Engineer: The target is UPF0122 protein GXY50_07440 from a Syntrophomonadaceae bacterium: MLEKLDKLVILFDFYGPLLTERQKQVFELHYEADLGLSEVAQQMAITRQGVFDLLKRTEQALERYEEKLMLVHRFQEDRKKIEEAYLILSRPDHNNTDLIAQAADRLAQVLNTDSIPKGVDGNGF

The starting binder is this nanobody, numbered sequentially along its chain: QVQLVESGGGLVQAGGSLRLSCAASGATSGLRAVTWFRQAPGKEREFVAAVILSTGATTYLPSVKGRFTISRDNAKNTVYLQMSSLKPEDTAVYYCGGIVVDDNYDDPGEIYWGQGTQVTVSS

Predicted starting complex, target first:
Amino acid sequence: MLEKLDKLVILFDFYGPLLTERQKQVFELHYEADLGLSEVAQQMAITRQGVFDLLKRTEQALERYEEKLMLVHRFQEDRKKIEEAYLILSRPDHNNTDLIAQAADRLAQVLNTDSIPKGVDGNGF
Amino acid sequence: QVQLVESGGGLVQAGGSLRLSCAASGATSGLRAVTWFRQAPGKEREFVAAVILSTGATTYLPSVKGRFTISRDNAKNTVYLQMSSLKPEDTAVYYCGGIVVDDNYDDPGEIYWGQGTQVTVSS
Repeated sequence: MLEKLDKLVILFDFYGPLLTERQKQVFELHYEADLGLSEVAQQMAITRQGVFDLLKRTEQALERYEEKLMLVHRFQEDRKKIEEAYLILSRPDHNNTDLIAQAADRLAQVLNTDSIPKGVDGNGF
Repeated sequence: QVQLVESGGGLVQAGGSLRLSCAASGATSGLRAVTWFRQAPGKEREFVAAVILSTGATTYLPSVKGRFTISRDNAKNTVYLQMSSLKPEDTAVYYCGGIVVDDNYDDPGEIYWGQGTQVTVSS
């Protein structure tokens, strides 16, 4: 239950721009403002069943966008690579050339996905 | 209805570069994201890259990270895929897809596909 809510909130952070205004509103009122279905229904001027159906479709839309775009997966993989590089560089033997190369490789993979300037052909810094 | 037209494909040697363009026209209101897919002969369409137009957030297929860059020109409703360090396994028809959201409907947005542009990478 808590894992599902955490997943939905992360999905909403990335895919909220791809939701309709009604979908954003119902999600925010219920999951972020902690309103019950009847309270949301009153604020949105729809039935309680309408709120339930809209929430269900909103959750499905978020999951389907992740299936198509994988933004959350990429974010989590990049975070994992940064954490691995940090752990390598925090070792007492961090001066080992092979370990330094491994940490640099993980960081290079993160930088090459979203932070590469336009027109860079992979020439090293 | 939104229309997407790919261009910029061609024949290139391994290690070379190409820039693909995806020009959106027609009913572009509600266009919220652009994605690139590719399809090699006998294979299913494979995700390559995507961008959320409002935020600029991007994602890439792991095998093209560091070689391909997606970018956009919102004023021209055009998205680019810069491909470098091309390999023979990048040979495919490349399709751009637009994700259109209609605020009057609560279903996930449909992907509207272009007709594709051929990329051939020779060894």

Analyst: All structures, and every verdict on whether binding rises, falls or holds, are computed rather than measured.

Engineer: What happens when the binder takes threonine 59 to tyrosine and isoleucine 99 to phenylalanine?

Analyst: Predicted binding is reduced from the start, our reference. Thr59 in CDR2 rested against target Leu71 and Arg74, and Ile99 in CDR3 against target Tyr65 and Leu69. Either ring may crowd its neighbours, but the variant has no reliable pose.

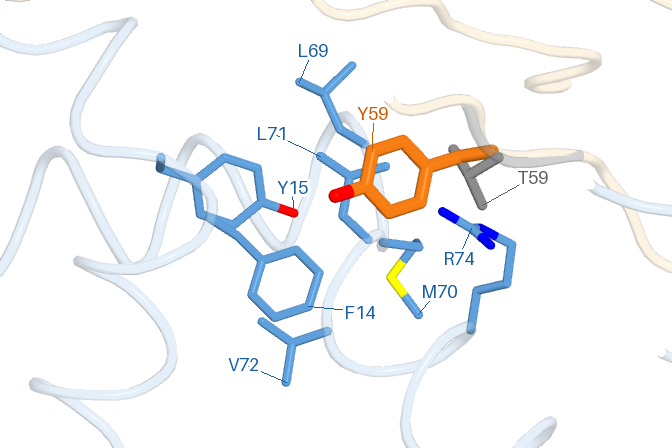
Threonine 59 to tyrosine is overlaid on the reference pose, old side chain gray and new orange, with target residues including Leu71 and Arg74 in blue. Throughout, dashed lines are the polar contacts of just the one model drawn; the text follows the consensus of the predictions, so the two can differ.

Engineer: How about isoleucine 52 to proline with glycine 109 to glutamate?

Analyst: That scores far below the reference. Ile52 in CDR2 touched target Pro17, Leu18 and Leu71, while the backbone of Gly109 in CDR3 hydrogen-bonded to target Tyr65 and Lys68. Both mutations restrict the backbone and could distort a loop, though the new placement is uncertain.

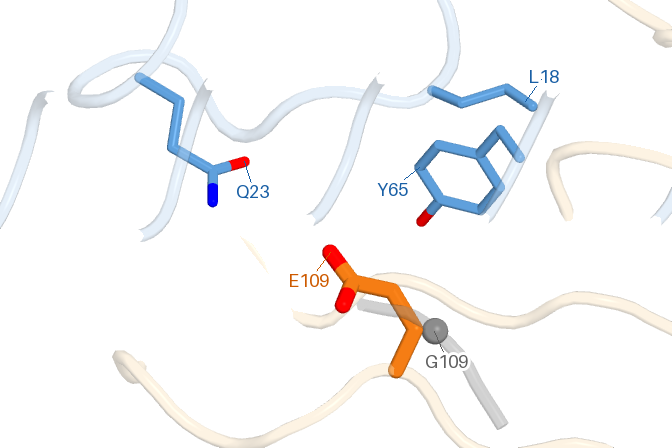
Glycine 109 to glutamate is overlaid near target Leu18, Gln23 and Tyr65.

Engineer: And arginine 32 to tyrosine with aspartate 102 to phenylalanine?

Analyst: The pair is predicted to be very damaging. Arg32 in CDR1 hydrogen-bonded to the target backbone at Pro17 and Leu19, whereas Asp102 in CDR3 only grazed target Thr20. Tyrosine may be unable to reproduce arginine's bonds, but no dependable pose shows this.

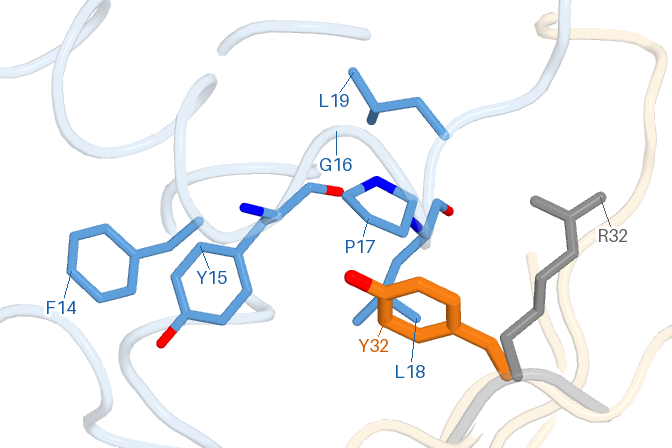
Arginine 32 to tyrosine is overlaid beside target Pro17, Leu18 and Leu19.

Engineer: What about isoleucine 52 to threonine and glycine 109 to lysine?

Analyst: They come out behind in the prediction. Thr52 trades nonpolar packing for a hydrogen bond to the backbone of target Pro17. Lys109 keeps the backbone bond to target Lys68 but loses the one to Tyr65. The binder also shifts, separating its Arg32 from target Pro17 and Leu18.

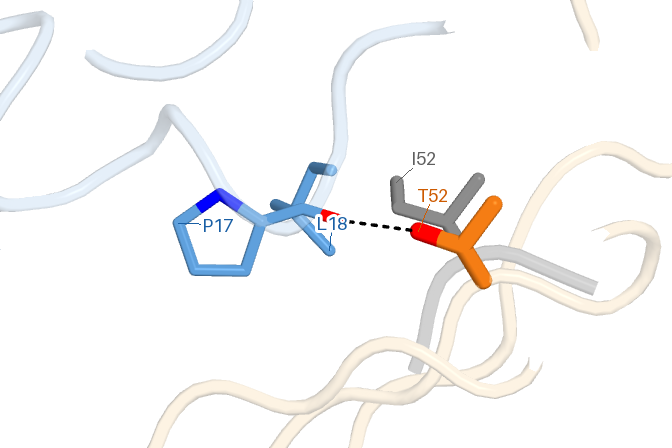
Isoleucine 52 to threonine appears by target Pro17 and Leu18, with the old binder laid onto the new pose.

Engineer: The next step is alanine 33 to leucine plus aspartate 103 to glycine.

Analyst: Predicted binding is sharply reduced. Ala33 in CDR1 brushed target Leu18, and Asp103 in CDR3 hydrogen-bonded to the backbone of target Glu21. The variant cannot be placed reliably; leucine may be too bulky, and glycine removes the bonding side chain.

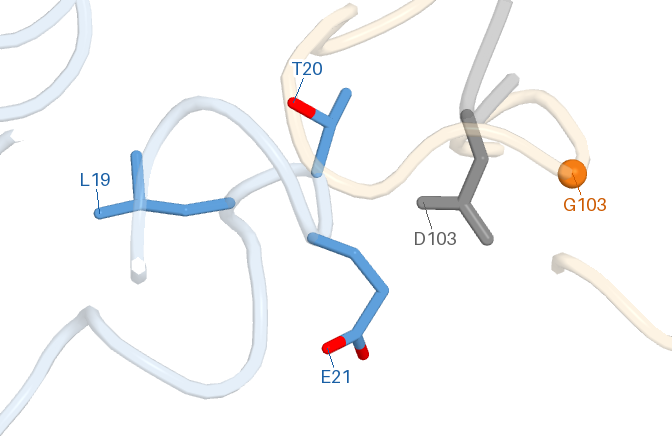
Aspartate 103 to glycine is overlaid near target Leu19, Thr20 and Glu21.

Engineer: What does threonine 59 to isoleucine do alone?

Analyst: It scores below the reference. Isoleucine keeps threonine's branching but replaces its hydroxyl with a larger, nonpolar group. Size or polarity may therefore matter beside target Leu71 and Arg74, although the pose is unresolved.

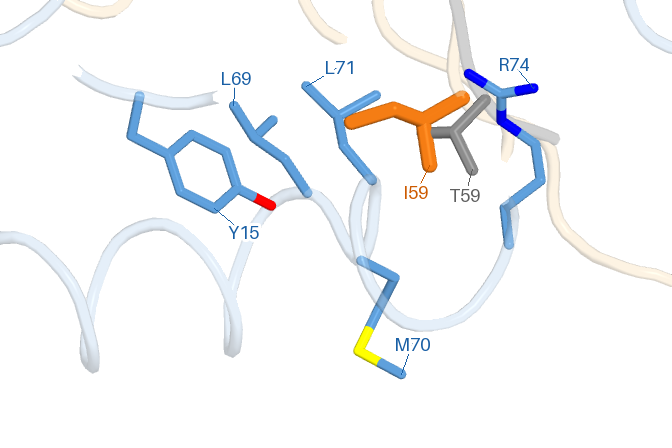
Threonine 59 to isoleucine is overlaid beside target Leu71 and Arg74.

Engineer: And threonine 59 to glutamate with aspartate 106 to glutamine?

Analyst: That is predicted to be damaging. Asp106 in CDR3 formed salt bridges with target Arg22 and Arg57, which neutral glutamine cannot make. Glu59 also puts a charge where threonine met target Leu71. Either could contribute, and no trustworthy pose emerges.

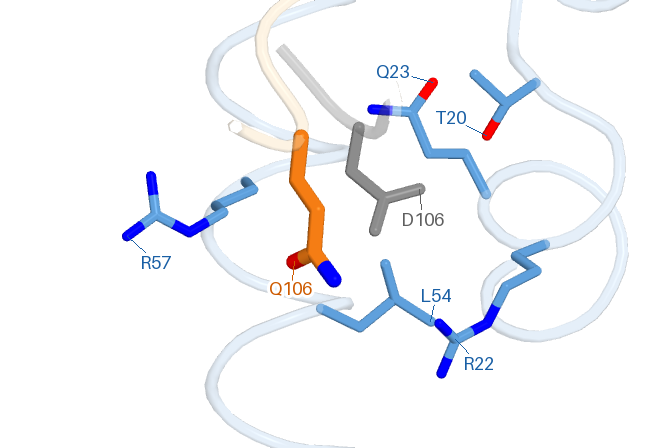
Aspartate 106 to glutamine is shown with target Arg22, Gln23 and Arg57.

Engineer: How does threonine 59 to leucine fare?

Analyst: It comes out behind in the prediction. Its placement is uncertain too, but two differently branched hydrophobic residues now give the same result, suggesting that the site by target Leu71 and Arg74 prefers the smaller, polar threonine.

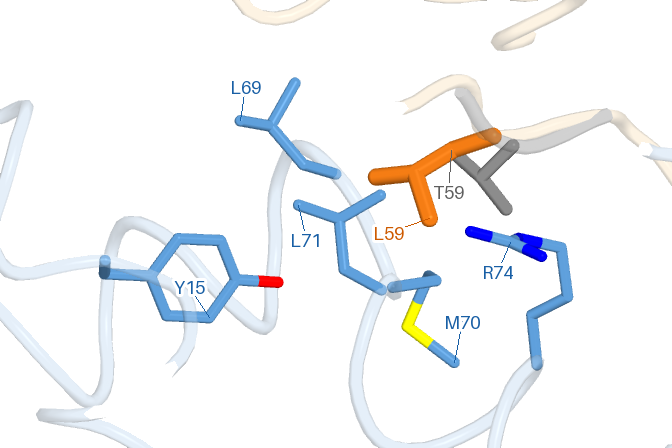
Threonine 59 to leucine is overlaid near target Leu69, Leu71 and Arg74.

Engineer: What about alanine 57 to isoleucine?

Analyst: Predicted binding is improved, and this becomes the reference. Ala57 in CDR2 had no consistent contact, whereas Ile57 reaches target Leu71, plausibly covering more of that nonpolar surface. Binder Asp107 also gains a salt bridge with target Arg57.

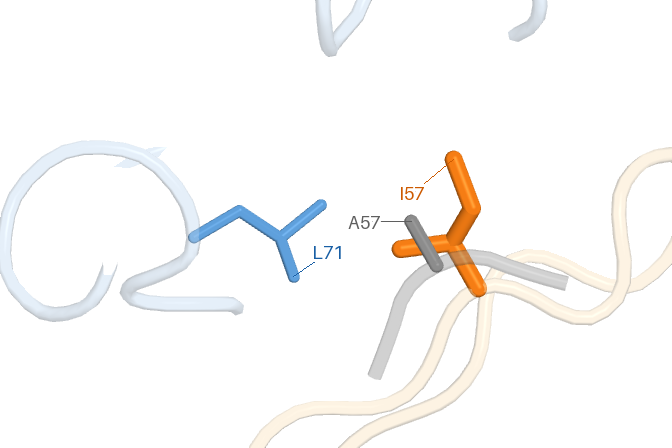
Alanine 57 to isoleucine is shown with target Leu71.

Engineer: Next are isoleucine 99 to glutamine and glycine 109 to tryptophan.

Analyst: Together they score far below the reference. Glutamine brings polarity where Ile99 met target Tyr65 and Leu69, and tryptophan adds bulk where the Gly109 backbone bonded to that tyrosine. Both are plausible causes, with no reliable pose to distinguish them.

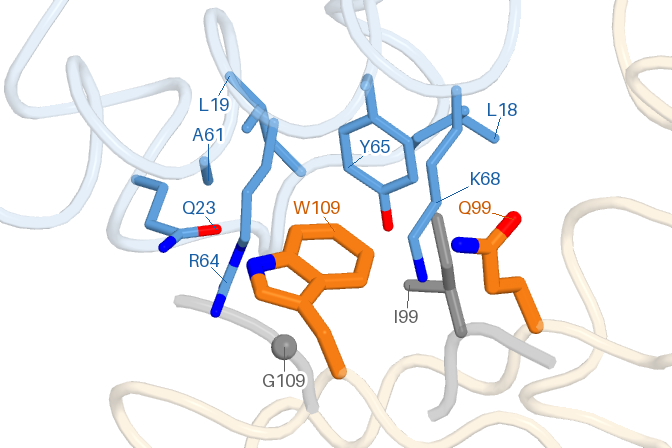
Glycine 109 to tryptophan and isoleucine 99 to glutamine appear with target Leu18, Tyr65 and Lys68.

Engineer: And alanine 50 to tyrosine with aspartate 106 to glutamate?

Analyst: Predicted binding is reduced. Ala50 in CDR2 sat against target Leu69; Tyr50 instead meets target Leu18 and Leu71 in a shifted pose. Glu106 keeps the charge yet loses the salt bridge to target Arg22. Extra length at either position may spoil the fit.

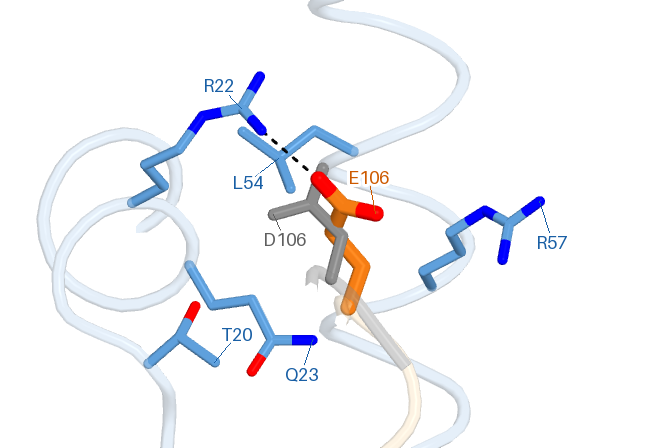
Aspartate 106 to glutamate is shown with target Arg22, Gln23 and Arg57.

Engineer: What comes of glycine 30 to serine and threonine 58 to histidine?

Analyst: They come out ahead in the prediction, and both join the reference. Position 30 in CDR1 still lacks a steady contact, and position 58 in CDR2 still only skims target Leu71. Elsewhere, binder Val51 and Arg72 gain packing against target Phe125. The benefit may be indirect, and neither mutation can be credited alone.

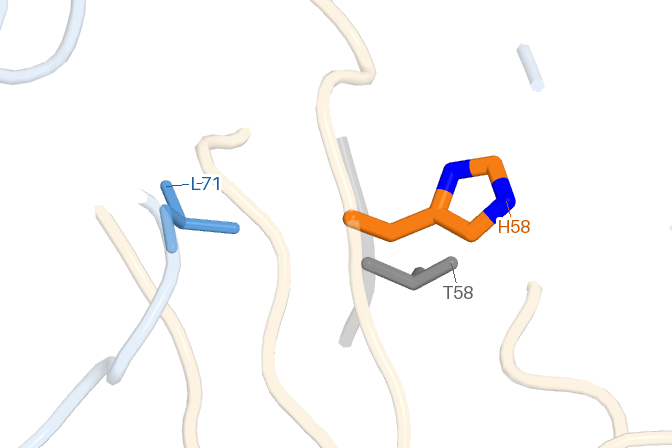
Threonine 58 to histidine is shown with target Leu71.

Engineer: How about arginine 32 to tyrosine with valine 101 to isoleucine?

Analyst: Predicted binding is greatly reduced. Tyr32 bonds to the target backbone at Phe14 instead of Pro17, and Ile101 in CDR3 only grazes target Leu18, where valine packed. The binder shifts and its Ile57 loses target Leu71. Both steps containing Tyr32 fare badly, which casts suspicion on it without isolating it.

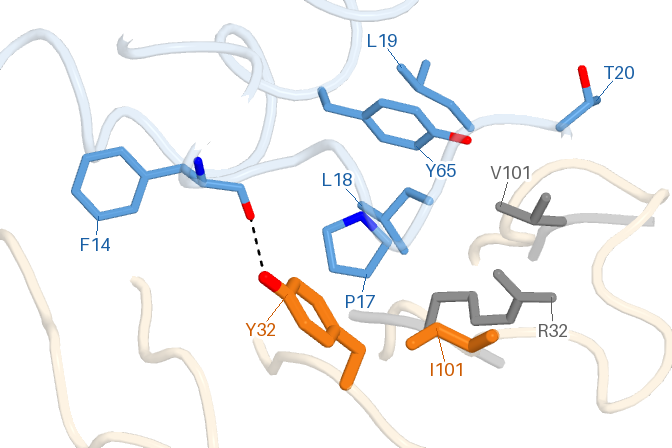
Arginine 32 to tyrosine and valine 101 to isoleucine appear with target Phe14, Pro17 and Leu18.

Engineer: And isoleucine 52 to leucine?

Analyst: It is predicted to be tolerated, scoring about level, so the reference keeps isoleucine. Leucine retains target Tyr15 and Leu71 and adds Leu18, while some CDR3 hydrogen bonds rearrange. A similarly sized hydrophobic side chain seems to serve equally well.

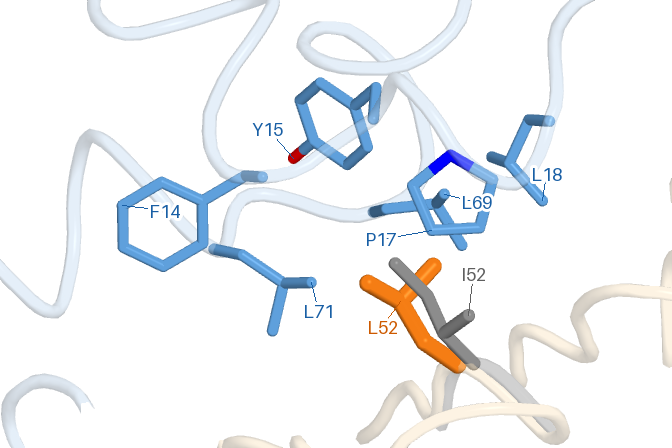
Isoleucine 52 to leucine is shown with target Tyr15, Leu18 and Leu71.

Engineer: What does valine 101 to tyrosine do?

Analyst: Predicted binding is essentially unchanged, and the reference stays. Tyr101 gives up packing against target Leu18 and lightly touches Thr20. Binder Ile52 picks up that leucine, which may compensate.

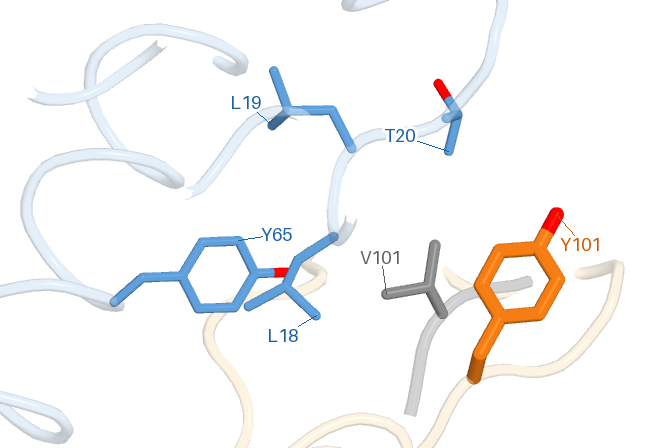
Valine 101 to tyrosine is shown with target Leu18, Thr20 and Tyr65.

Engineer: And glycine 56 to isoleucine?

Analyst: It falls far behind in the prediction. Gly56 in CDR2 brushed target Phe125, but Ile56 finds no steady partner, and binder Thr35 and Phe37 lose contact with target Lys68. The loop may need a backbone shape that glycine adopts more easily.

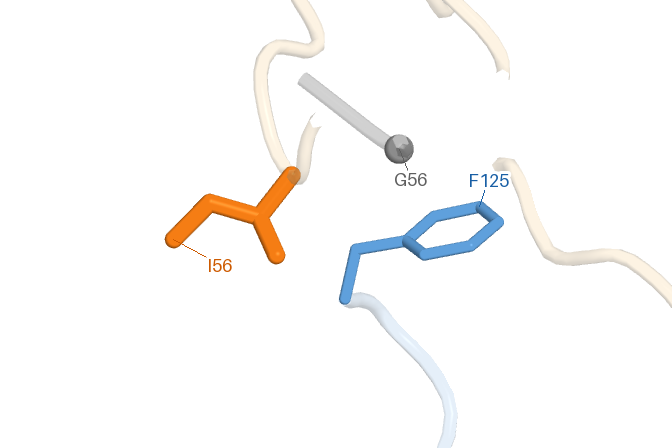
Glycine 56 to isoleucine is shown with target Phe125.

Engineer: What about its neighbour, threonine 55 to tyrosine?

Analyst: That scores below the reference. The ring packs against target Pro17, which threonine hardly reached, but the pose shifts and binder Ala33 loses target Leu18 and Leu69. The local gain seems to cost a better fit elsewhere.

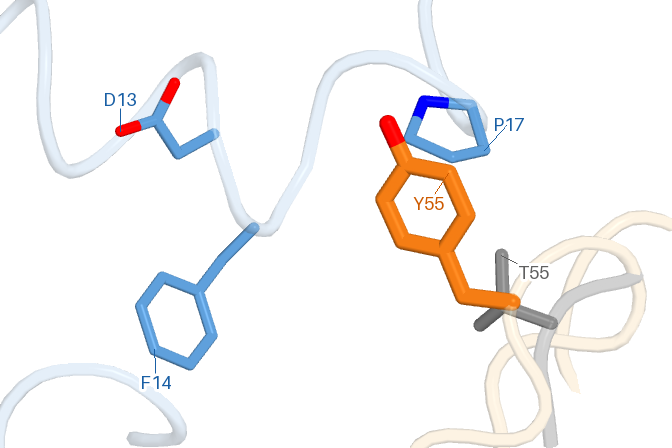
Threonine 55 to tyrosine is shown with target Asp13, Phe14 and Pro17.

Engineer: How does glutamate 110 to lysine fare?

Analyst: It is predicted to be advantageous and is carried forward. Glu110 in CDR3 had no steady contact, and Lys110 merely grazes target Tyr65. Binder Thr35 gains packing with target Leu69, and binder His58 with target Phe125, but other contacts disappear. These changes do not clearly explain why reversing the charge helps.

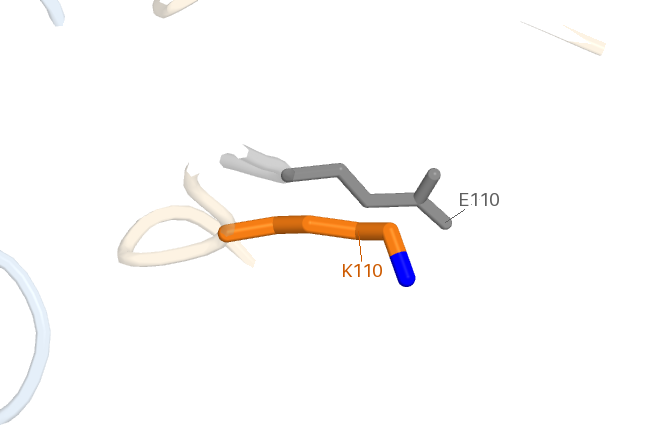
Glutamate 110 to lysine is shown with no target residue near enough to draw.

Engineer: Which design is best overall?

Analyst: The one carrying Ser30, Ile57, His58 and Lys110 scores far above the start, with a confidently predicted interface: QVQLVESGGGLVQAGGSLRLSCAASGATSSLRAVTWFRQAPGKEREFVAAVILSTGIHTYLPSVKGRFTISRDNAKNTVYLQMSSLKPEDTAVYYCGGIVVDDNYDDPGKIYWGQGTQVTVSS

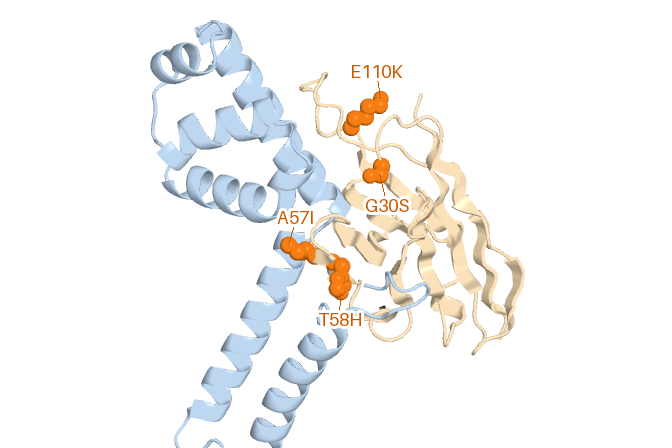
The whole final complex has the target pale blue, the binder pale orange and side chains differing from the start as orange spheres.

Engineer: So what does this target want from a binder?

Analyst: The predictions favor nonpolar cover over target Tyr15, Leu18, Tyr65, Leu69 and Leu71. The binder supplies it through Phe47, Ile99, isoleucine or leucine at 52, and Ile57, which in the final model also reaches target Phe14 and Phe75. Target Phe125 forms another anchor against binder Val51, Leu53, His58, Ile70 and Arg72.

Around that core, they favor keeping the polar contacts: binder Arg32 and Asp103 bonding to the target backbone, and the short acidic Asp106 pairing with target Arg22. Binder position 101 accepts valine or tyrosine, and lysine is preferred to glutamate at 110.

On the binder, they argue against larger hydrophobic residues in place of Thr59, and against bulk at Thr55 or Gly56. Keeping Ala33, Ala50 and Gly109 small also looks prudent, though that evidence, like the evidence for Ile99 and the polar contacts, comes only from paired mutations. Added bulk is favored where it reaches nonpolar target surface without displacing the rest of the binder.